The target was the FAD assembly factor SdhE from Paracoccaceae.

Target sequence: MRSWRRGTKEMDLILGPFSDTRLTALASDALDLYERLLDENDQDLYLWFSGQAASPPQYTDLISVIGTANH

Starting minibinder: SMSREEIEREIREVIEFLREKGFSKHAEALERMFEKALEEELSKEELEELLNNFRRFAEVIVRIKEKIEKAENNQ

The predicted pose of the binder on its target:
């Protein structure tokens, strides 16, 4: 689940409308994983986002969220 | 420390920045979150946390786009 701390009720209220999988990525744990994705090899990122190679499974949802944002 | 009005202004600026960068779908989603936060009358501190999360999100997706474009150009 999300690693919410103080204000978890408020974050649930704010994040609740984002129950579709793309928008739940705004939870703090998901943002940490997004930031780790930035450390991956640029060519690998290109292949994953273009669909030419399968990404590691932990990134699949995050790549979907980012890809749909930037047509 | 920032006033509530300053925090709200900064949130709107993050949303507009995303729109200008072509992330209209995500900008709309963040706008809905912000509107709901105002309707629920979240505290100044809660809005500040929202701003921080919006900034982190915006930075990540912009930087990912830049890295992909760089890699594409090296094809």
């Amino acid at each position: 689940m999300r690693s919410w701390r103080r204000g978890t009720k408020e974050m649930d209220l704010i994040l609740g409308p984002f129950s579709d999988t793309r928008l739940t990525a705004l939870a703090s744990d998901a943002l940490d994983l997004y930031e780790r994705l930035l450390d991956e090899n640029d060519q690998d990122l290109y292949l994953w986002f273009s669909g030419q190679a399968a990404s590691p499974p932990q990134y699949t949802d995050l790549i979907s969220v980012i890809g749909t944002a930037n047509h | 420390s920032m006033s509530r009005e300053e925090i709200e202004r900064e949130i709107r600026e993050v949303i507009e920045f995303l729109r200008e960068k072509g992330f209209s779908k995500h900008a709309e989603a963040l706008e809905r979150m912000f509107e709901k936060a105002l309707e629920e009358e979240l505290s100044k501190e809660e809005l500040e946390e929202l701003l921080n999360n919006f900034r982190r999100f915006a930075e990540v997706i912009v930087r990912i786009k830049e890295k992909i474009e760089k890699a594409e150009n090296n094809q």

All structures and binding outcomes described here were computed predictions, not laboratory measurements.

## Round 1: F23L

With the swap F23L, the binder was predicted to bind less readily. Binder F23 sat in a loop and only grazed target A69 and N70, yet the leucine variant could not be placed reliably on the target. Such light contacts did not explain the loss. The starting design remained the parent sequence, the best design so far and the basis for the next swap.

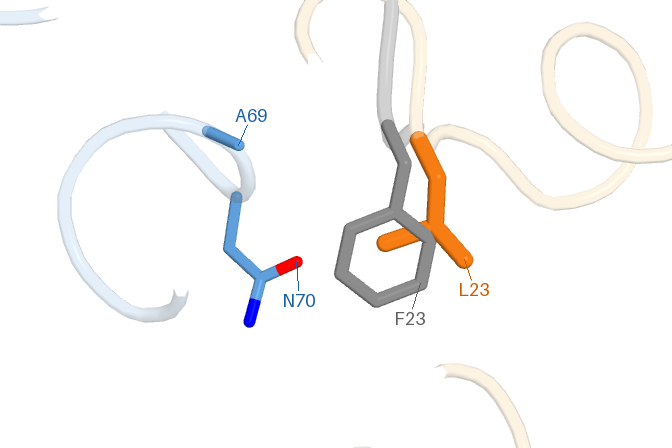
F23L beside target A69 and N70, with the old side chain in gray, the new one in orange and target residues in blue. Here and below, any dashes link polar atoms that lie close in one sampled model; the text goes by what most predictions agree on, which may be fewer bonds.

## Round 2: K67R

K67R was predicted to leave binding about unchanged. On binder helix 3, K67 formed a salt bridge with target D42, hydrogen-bonded to the L38 backbone and lay against L38, D42 and L45. In a shifted pose, arginine kept both polar links and added a hydrogen bond to the target E40 backbone, but gave up packing against L38 and L45. Gain and loss may have cancelled, and the swap was not kept.

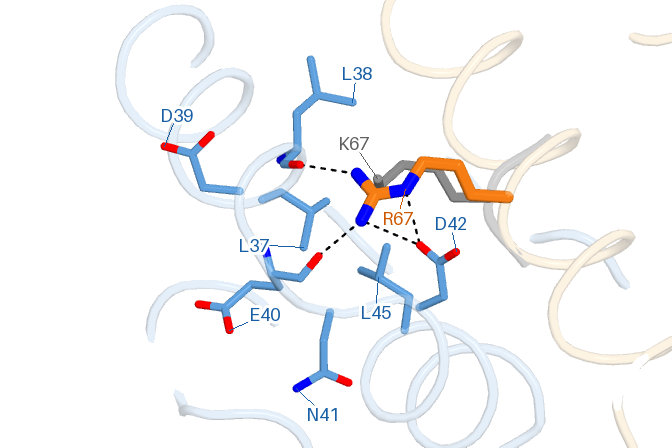
K67R with target L38, E40, D42, L45 and their neighbors.

## Round 3: E49D

E49D brought no clear predicted change from the parent sequence. The pose moved, but neither glutamate nor the shorter aspartate held a lasting target contact from this helix 3 position. Keeping the charge on a residue that did little at the interface plausibly cost little. E49 stayed.

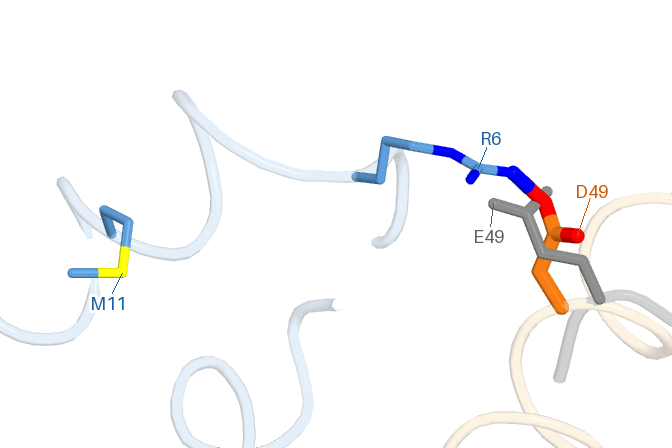
E49D with target R6 and M11.

## Round 4: R56Y

The prediction for R56Y was reduced binding. R56, on binder helix 3, rested against target L31 and formed salt bridges with D32 and E35. Tyrosine offered an aromatic ring but no positive charge for those acids, a likely reason that the variant had no convincing bound arrangement. It was dropped.

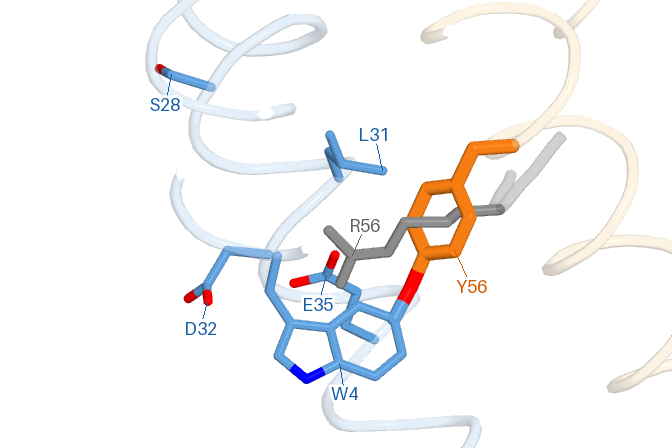
R56Y with target W4, S28, L31, D32 and E35.

## Round 5: K36Y

For K36Y, computed binding was lower. K36, on binder helix 2, had no persistent contact with the target, yet trading its flexible, charged side chain for an aromatic one left the binder's placement uncertain. The contacts gave no explanation, and lysine was retained.

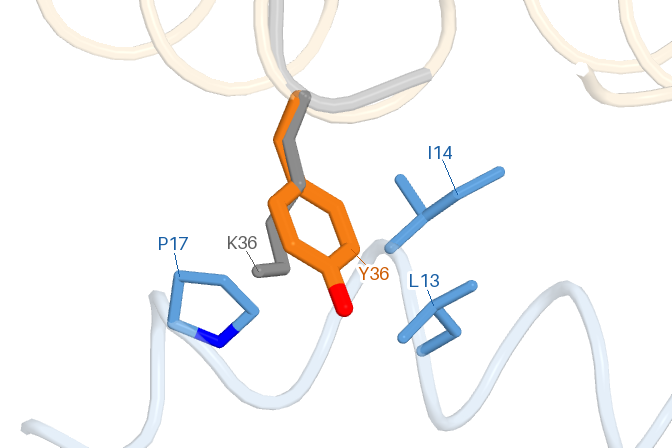
K36Y, with the variant laid onto the parent's pose, near target L13, I14 and P17.

## Round 6: A29V

The A29V binder was expected to hold the target more loosely. A29 on helix 2 touched target F18, whereas the valine variant yielded no dependable complex and was discarded. Valine's branch close to the backbone, generally less comfortable in a helix than alanine's methyl group, may have fitted poorly here.

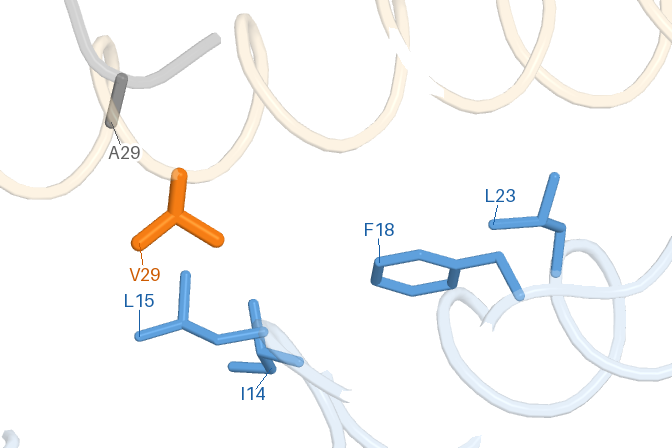
A29V with target I14, L15, F18 and L23.

## Round 7: R56L

Carrying R56L, the binder was predicted to engage the target less readily. Leucine might have suited target L31, but it could not replace the salt bridges to D32 and E35, and the binding mode became unclear. Both an aromatic and an aliphatic replacement had now fared worse, suggesting that the charge mattered. R56 stayed.

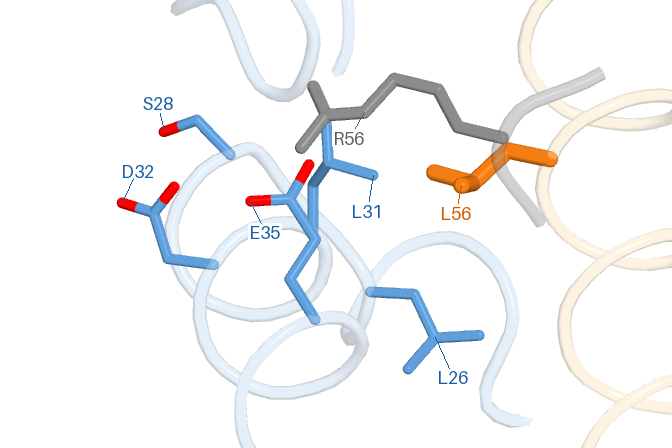
R56L with target L26, S28, L31, D32 and E35.

## Round 8: F23V

F23V was predicted to weaken binding and was set aside. As with leucine, removing the loop's aromatic ring left no trustworthy placement. Its faint contacts with target A69 and N70 seemed too small a cause, so the ring may have helped shape the binder itself.

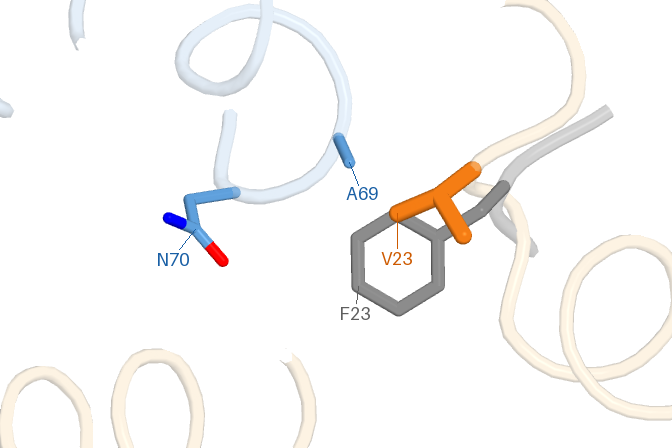
F23V with target A69 and N70.

## Round 9: I68L

I68L came out about level with the parent sequence in predicted binding. I68 on binder helix 3 leaned on target Y46 and F49, and leucine reached L45 as well. Meanwhile, binder K67 lost its contact with L45, and binder Q75 lost its hydrogen bond to target Q43. This looked like an even trade, and it was not adopted.

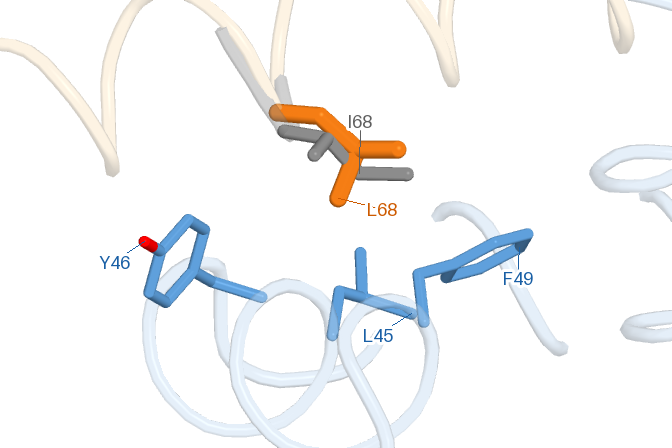
I68L with target L45, Y46 and F49.

## Round 10: E40V

The calculation for E40V pointed to reduced binding. Binder E40 on helix 2 had no stable partner on the target, so lost contacts could not explain why the variant lacked a well-defined pose. Valine's lower helix preference or the missing charge might have contributed. Glutamate was kept.

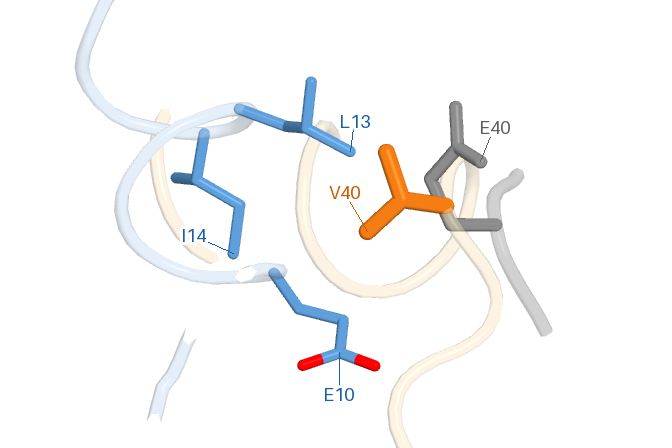
E40V with target E10, L13 and I14.

## Round 11: I68M

For I68M, predicted binding was roughly steady. Where isoleucine had met both target Y46 and F49, the more flexible methionine met only F49. The binder also repositioned, bringing its K36 against target W4, which perhaps offset the loss. The parent sequence was unchanged.

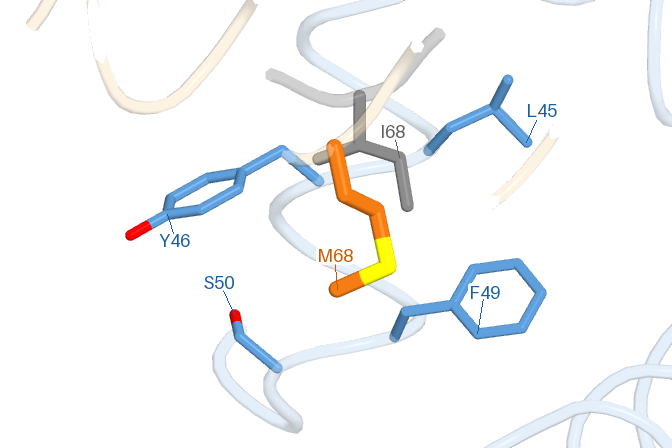
I68M with target L45, Y46, F49 and S50.

## Round 12: I64A

I64A gave a looser modelled hold on the target. I64 on binder helix 3 nestled among target L37, L38, F49 and I66. Alanine's single methyl group was probably too small to fill this hydrophobic patch, and no reliable complex emerged. The swap was rejected.

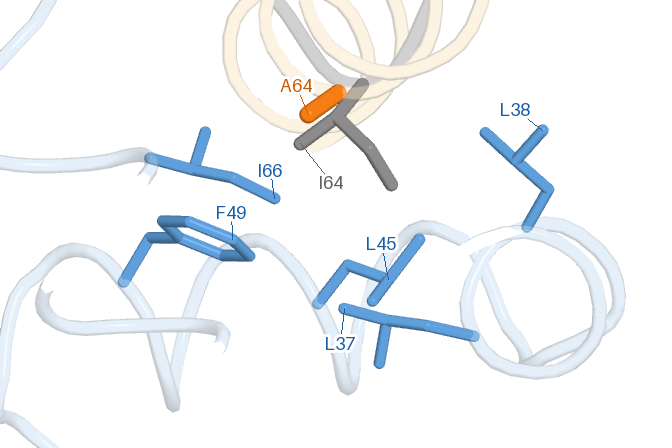
I64A, with the variant laid onto the parent's pose, among target L37, L38, L45, F49 and I66.

## Round 13: A29L

With A29L, the binder was predicted to bind much as before. Leucine lost alanine's contact with target F18 and found no regular partner, but the pose adjusted and binder H26 met target I66. Since this larger residue was tolerated, size alone could not account for the valine result. A29 remained.

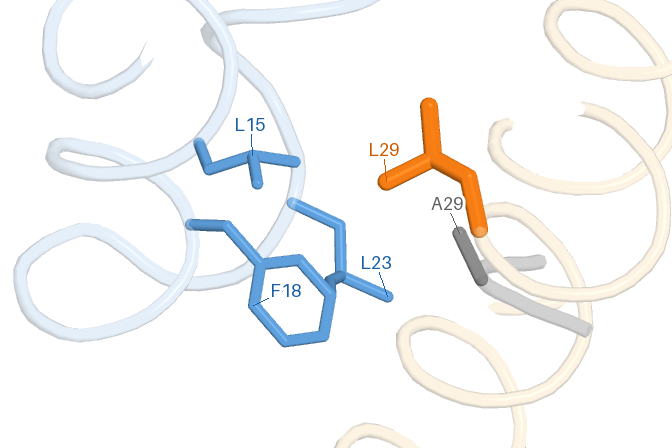
A29L with target L15, F18 and L23.

## Round 14: N53E

N53E was predicted to weaken binding. N53 on binder helix 3 lay against target L31, while the glutamate variant could not be positioned with confidence. A negative charge was plausibly unwelcome beside that leucine and near the acidic target D32 and E35. The swap went no further.

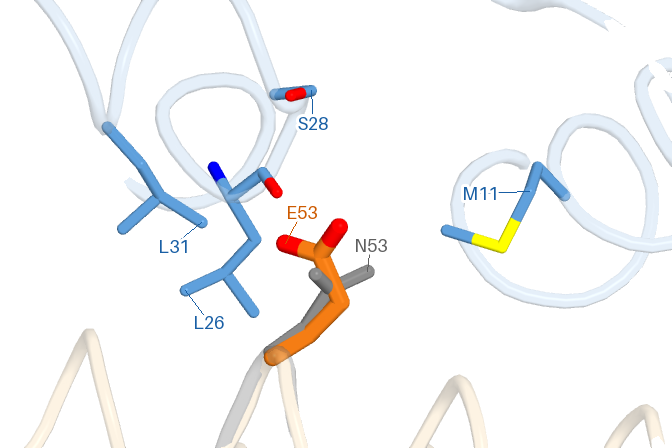
N53E, with the variant laid onto the parent's pose, near target M11, L26, S28 and L31.

## Round 15: F23G

F23G was a predicted step back from the parent sequence and was not kept. Glycine removed the side chain that had brushed target A69 and N70, and the bound arrangement became uncertain. All three smaller replacements had done worse, consistent with the ring supporting the loop, though not proof of it.

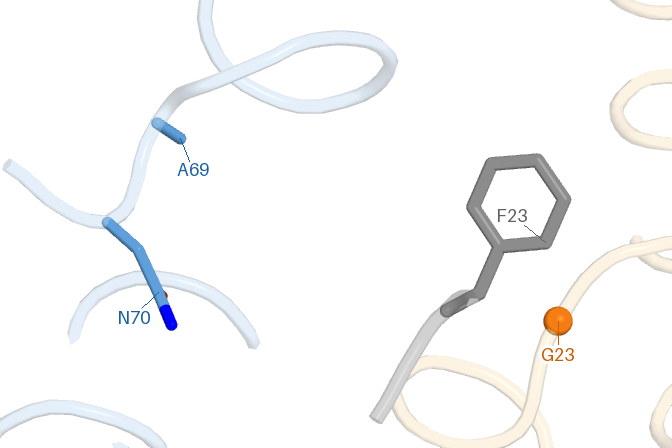
F23G with target A69 and N70.

## Round 16: R63H

The predicted effect of R63H was reduced binding. R63 on binder helix 3 contacted target L38 and made no salt bridge to the target, a reminder that arginine's long chain can serve as a packing surface. The shorter histidine may have lacked the reach. The variant had no clear placement, and R63 stayed.

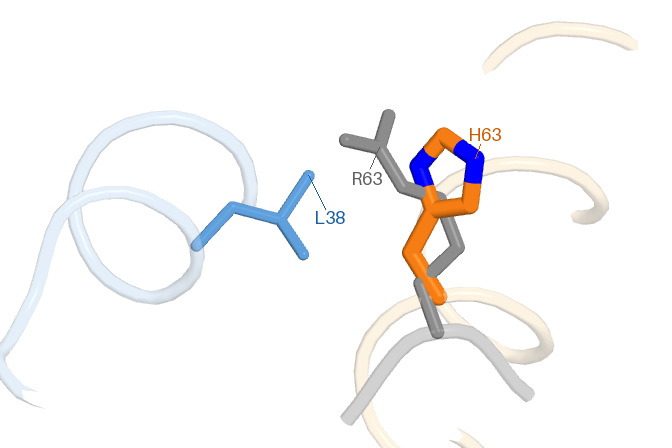
R63H with target L38.

## Round 17: F57M

For F57M, predicted binding was far higher. F57 on binder helix 3 had touched target L26, L31 and Y34. Methionine kept L31 and Y34 and exchanged L26 for A30 as the binder settled into a different pose. Binder H26 gained both packing and a hydrogen bond with target Y34, and binder K25 reached target V65.

The move cost the binder its M33 contact with target L26, its R56 salt bridge to D32 and its I64 contact with I66. Replacing a rigid ring with a flexible hydrophobic chain probably let helices 2 and 3 seat better overall. This variant became the parent sequence.

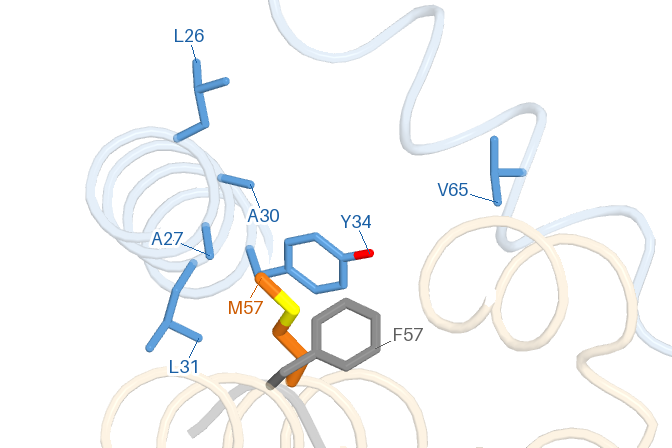
F57M with target L26, A27, A30, L31, Y34 and V65.

## Round 18: L42Y

The L42Y binder was expected to bind far more loosely than the new parent sequence. Binder L42, in a loop, had rested on target D20 and L23. Tyrosine contacted target R22, L23 and T24 and hydrogen-bonded to the L23 backbone. Binder L50 also gained target T24, while binder K25 lost V65.

The added contacts did not explain so large a drop, although the bulkier ring may have disturbed the fit elsewhere. The swap was discarded.

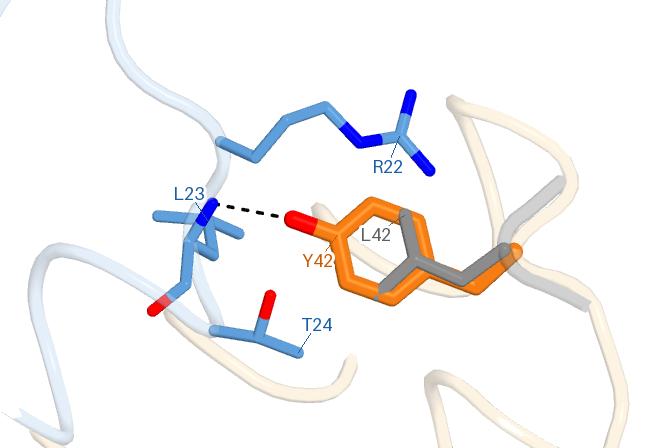
L42Y, with the old binder laid onto the new pose, beside target R22, L23 and T24.

## Round 19: N53I

N53I was a predicted improvement on the parent sequence. Binder N53 had only skimmed target T24, A27, S28 and L31, whereas isoleucine packed against A27, S28 and L31. A nonpolar side chain apparently suited this largely hydrophobic stretch of helix, in line with glutamate's poor showing in the earlier pose. Binder Q75 lost a hydrogen bond to target Y46, but the swap was kept.

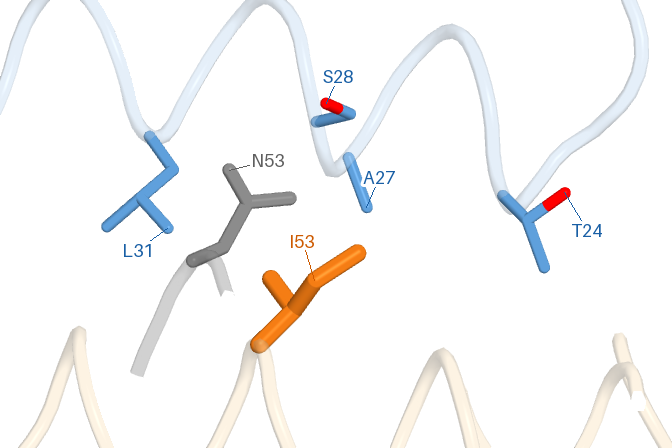
N53I with target T24, A27, S28 and L31.

## The resulting design and what the target favored

The best design was F57M/N53I, with far better predicted binding than the start and a confidently modelled interface.

Final sequence: SMSREEIEREIREVIEFLREKGFSKHAEALERMFEKALEEELSKEELEELLNIFRRMAEVIVRIKEKIEKAENNQ

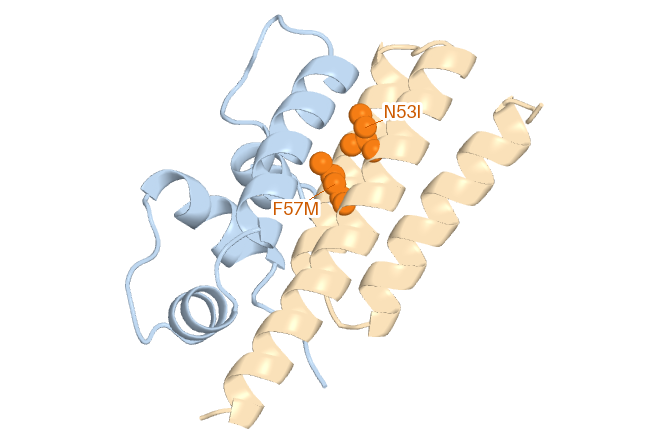
The whole final complex, with the target in pale blue, the binder in pale orange and the side chains changed by F57M/N53I as orange spheres.

The predictions favored a hydrophobic stripe along binder helix 3. It began with isoleucine at 53, against target A27, S28 and L31, and flexible methionine at 57, against A30, L31 and Y34. Binder V60, I61 and I64 continued it across target Y34, L37, L38, F49 and I66, with position 64 apparently needing more bulk than alanine. Position 68, by target Y46 and F49, accepted isoleucine, leucine or methionine in the starting design.

Beside the stripe, the predictions favored long, positively charged side chains: arginine at 56 for target E35, arginine at 63 against L38, and lysine or arginine at 67 for D42 and the nearby backbone. On helix 2, binder H26 added a hydrogen bond to target Y34, though that position was never varied.

The predictions disfavored removing the charge at 56, placing an acid at 53, shortening 63 or 64, and putting valine at 29 or tyrosine at 42. They also favored keeping F23, K36 and E40 over the replacements tried, even though those binder residues had little or no target contact at the start.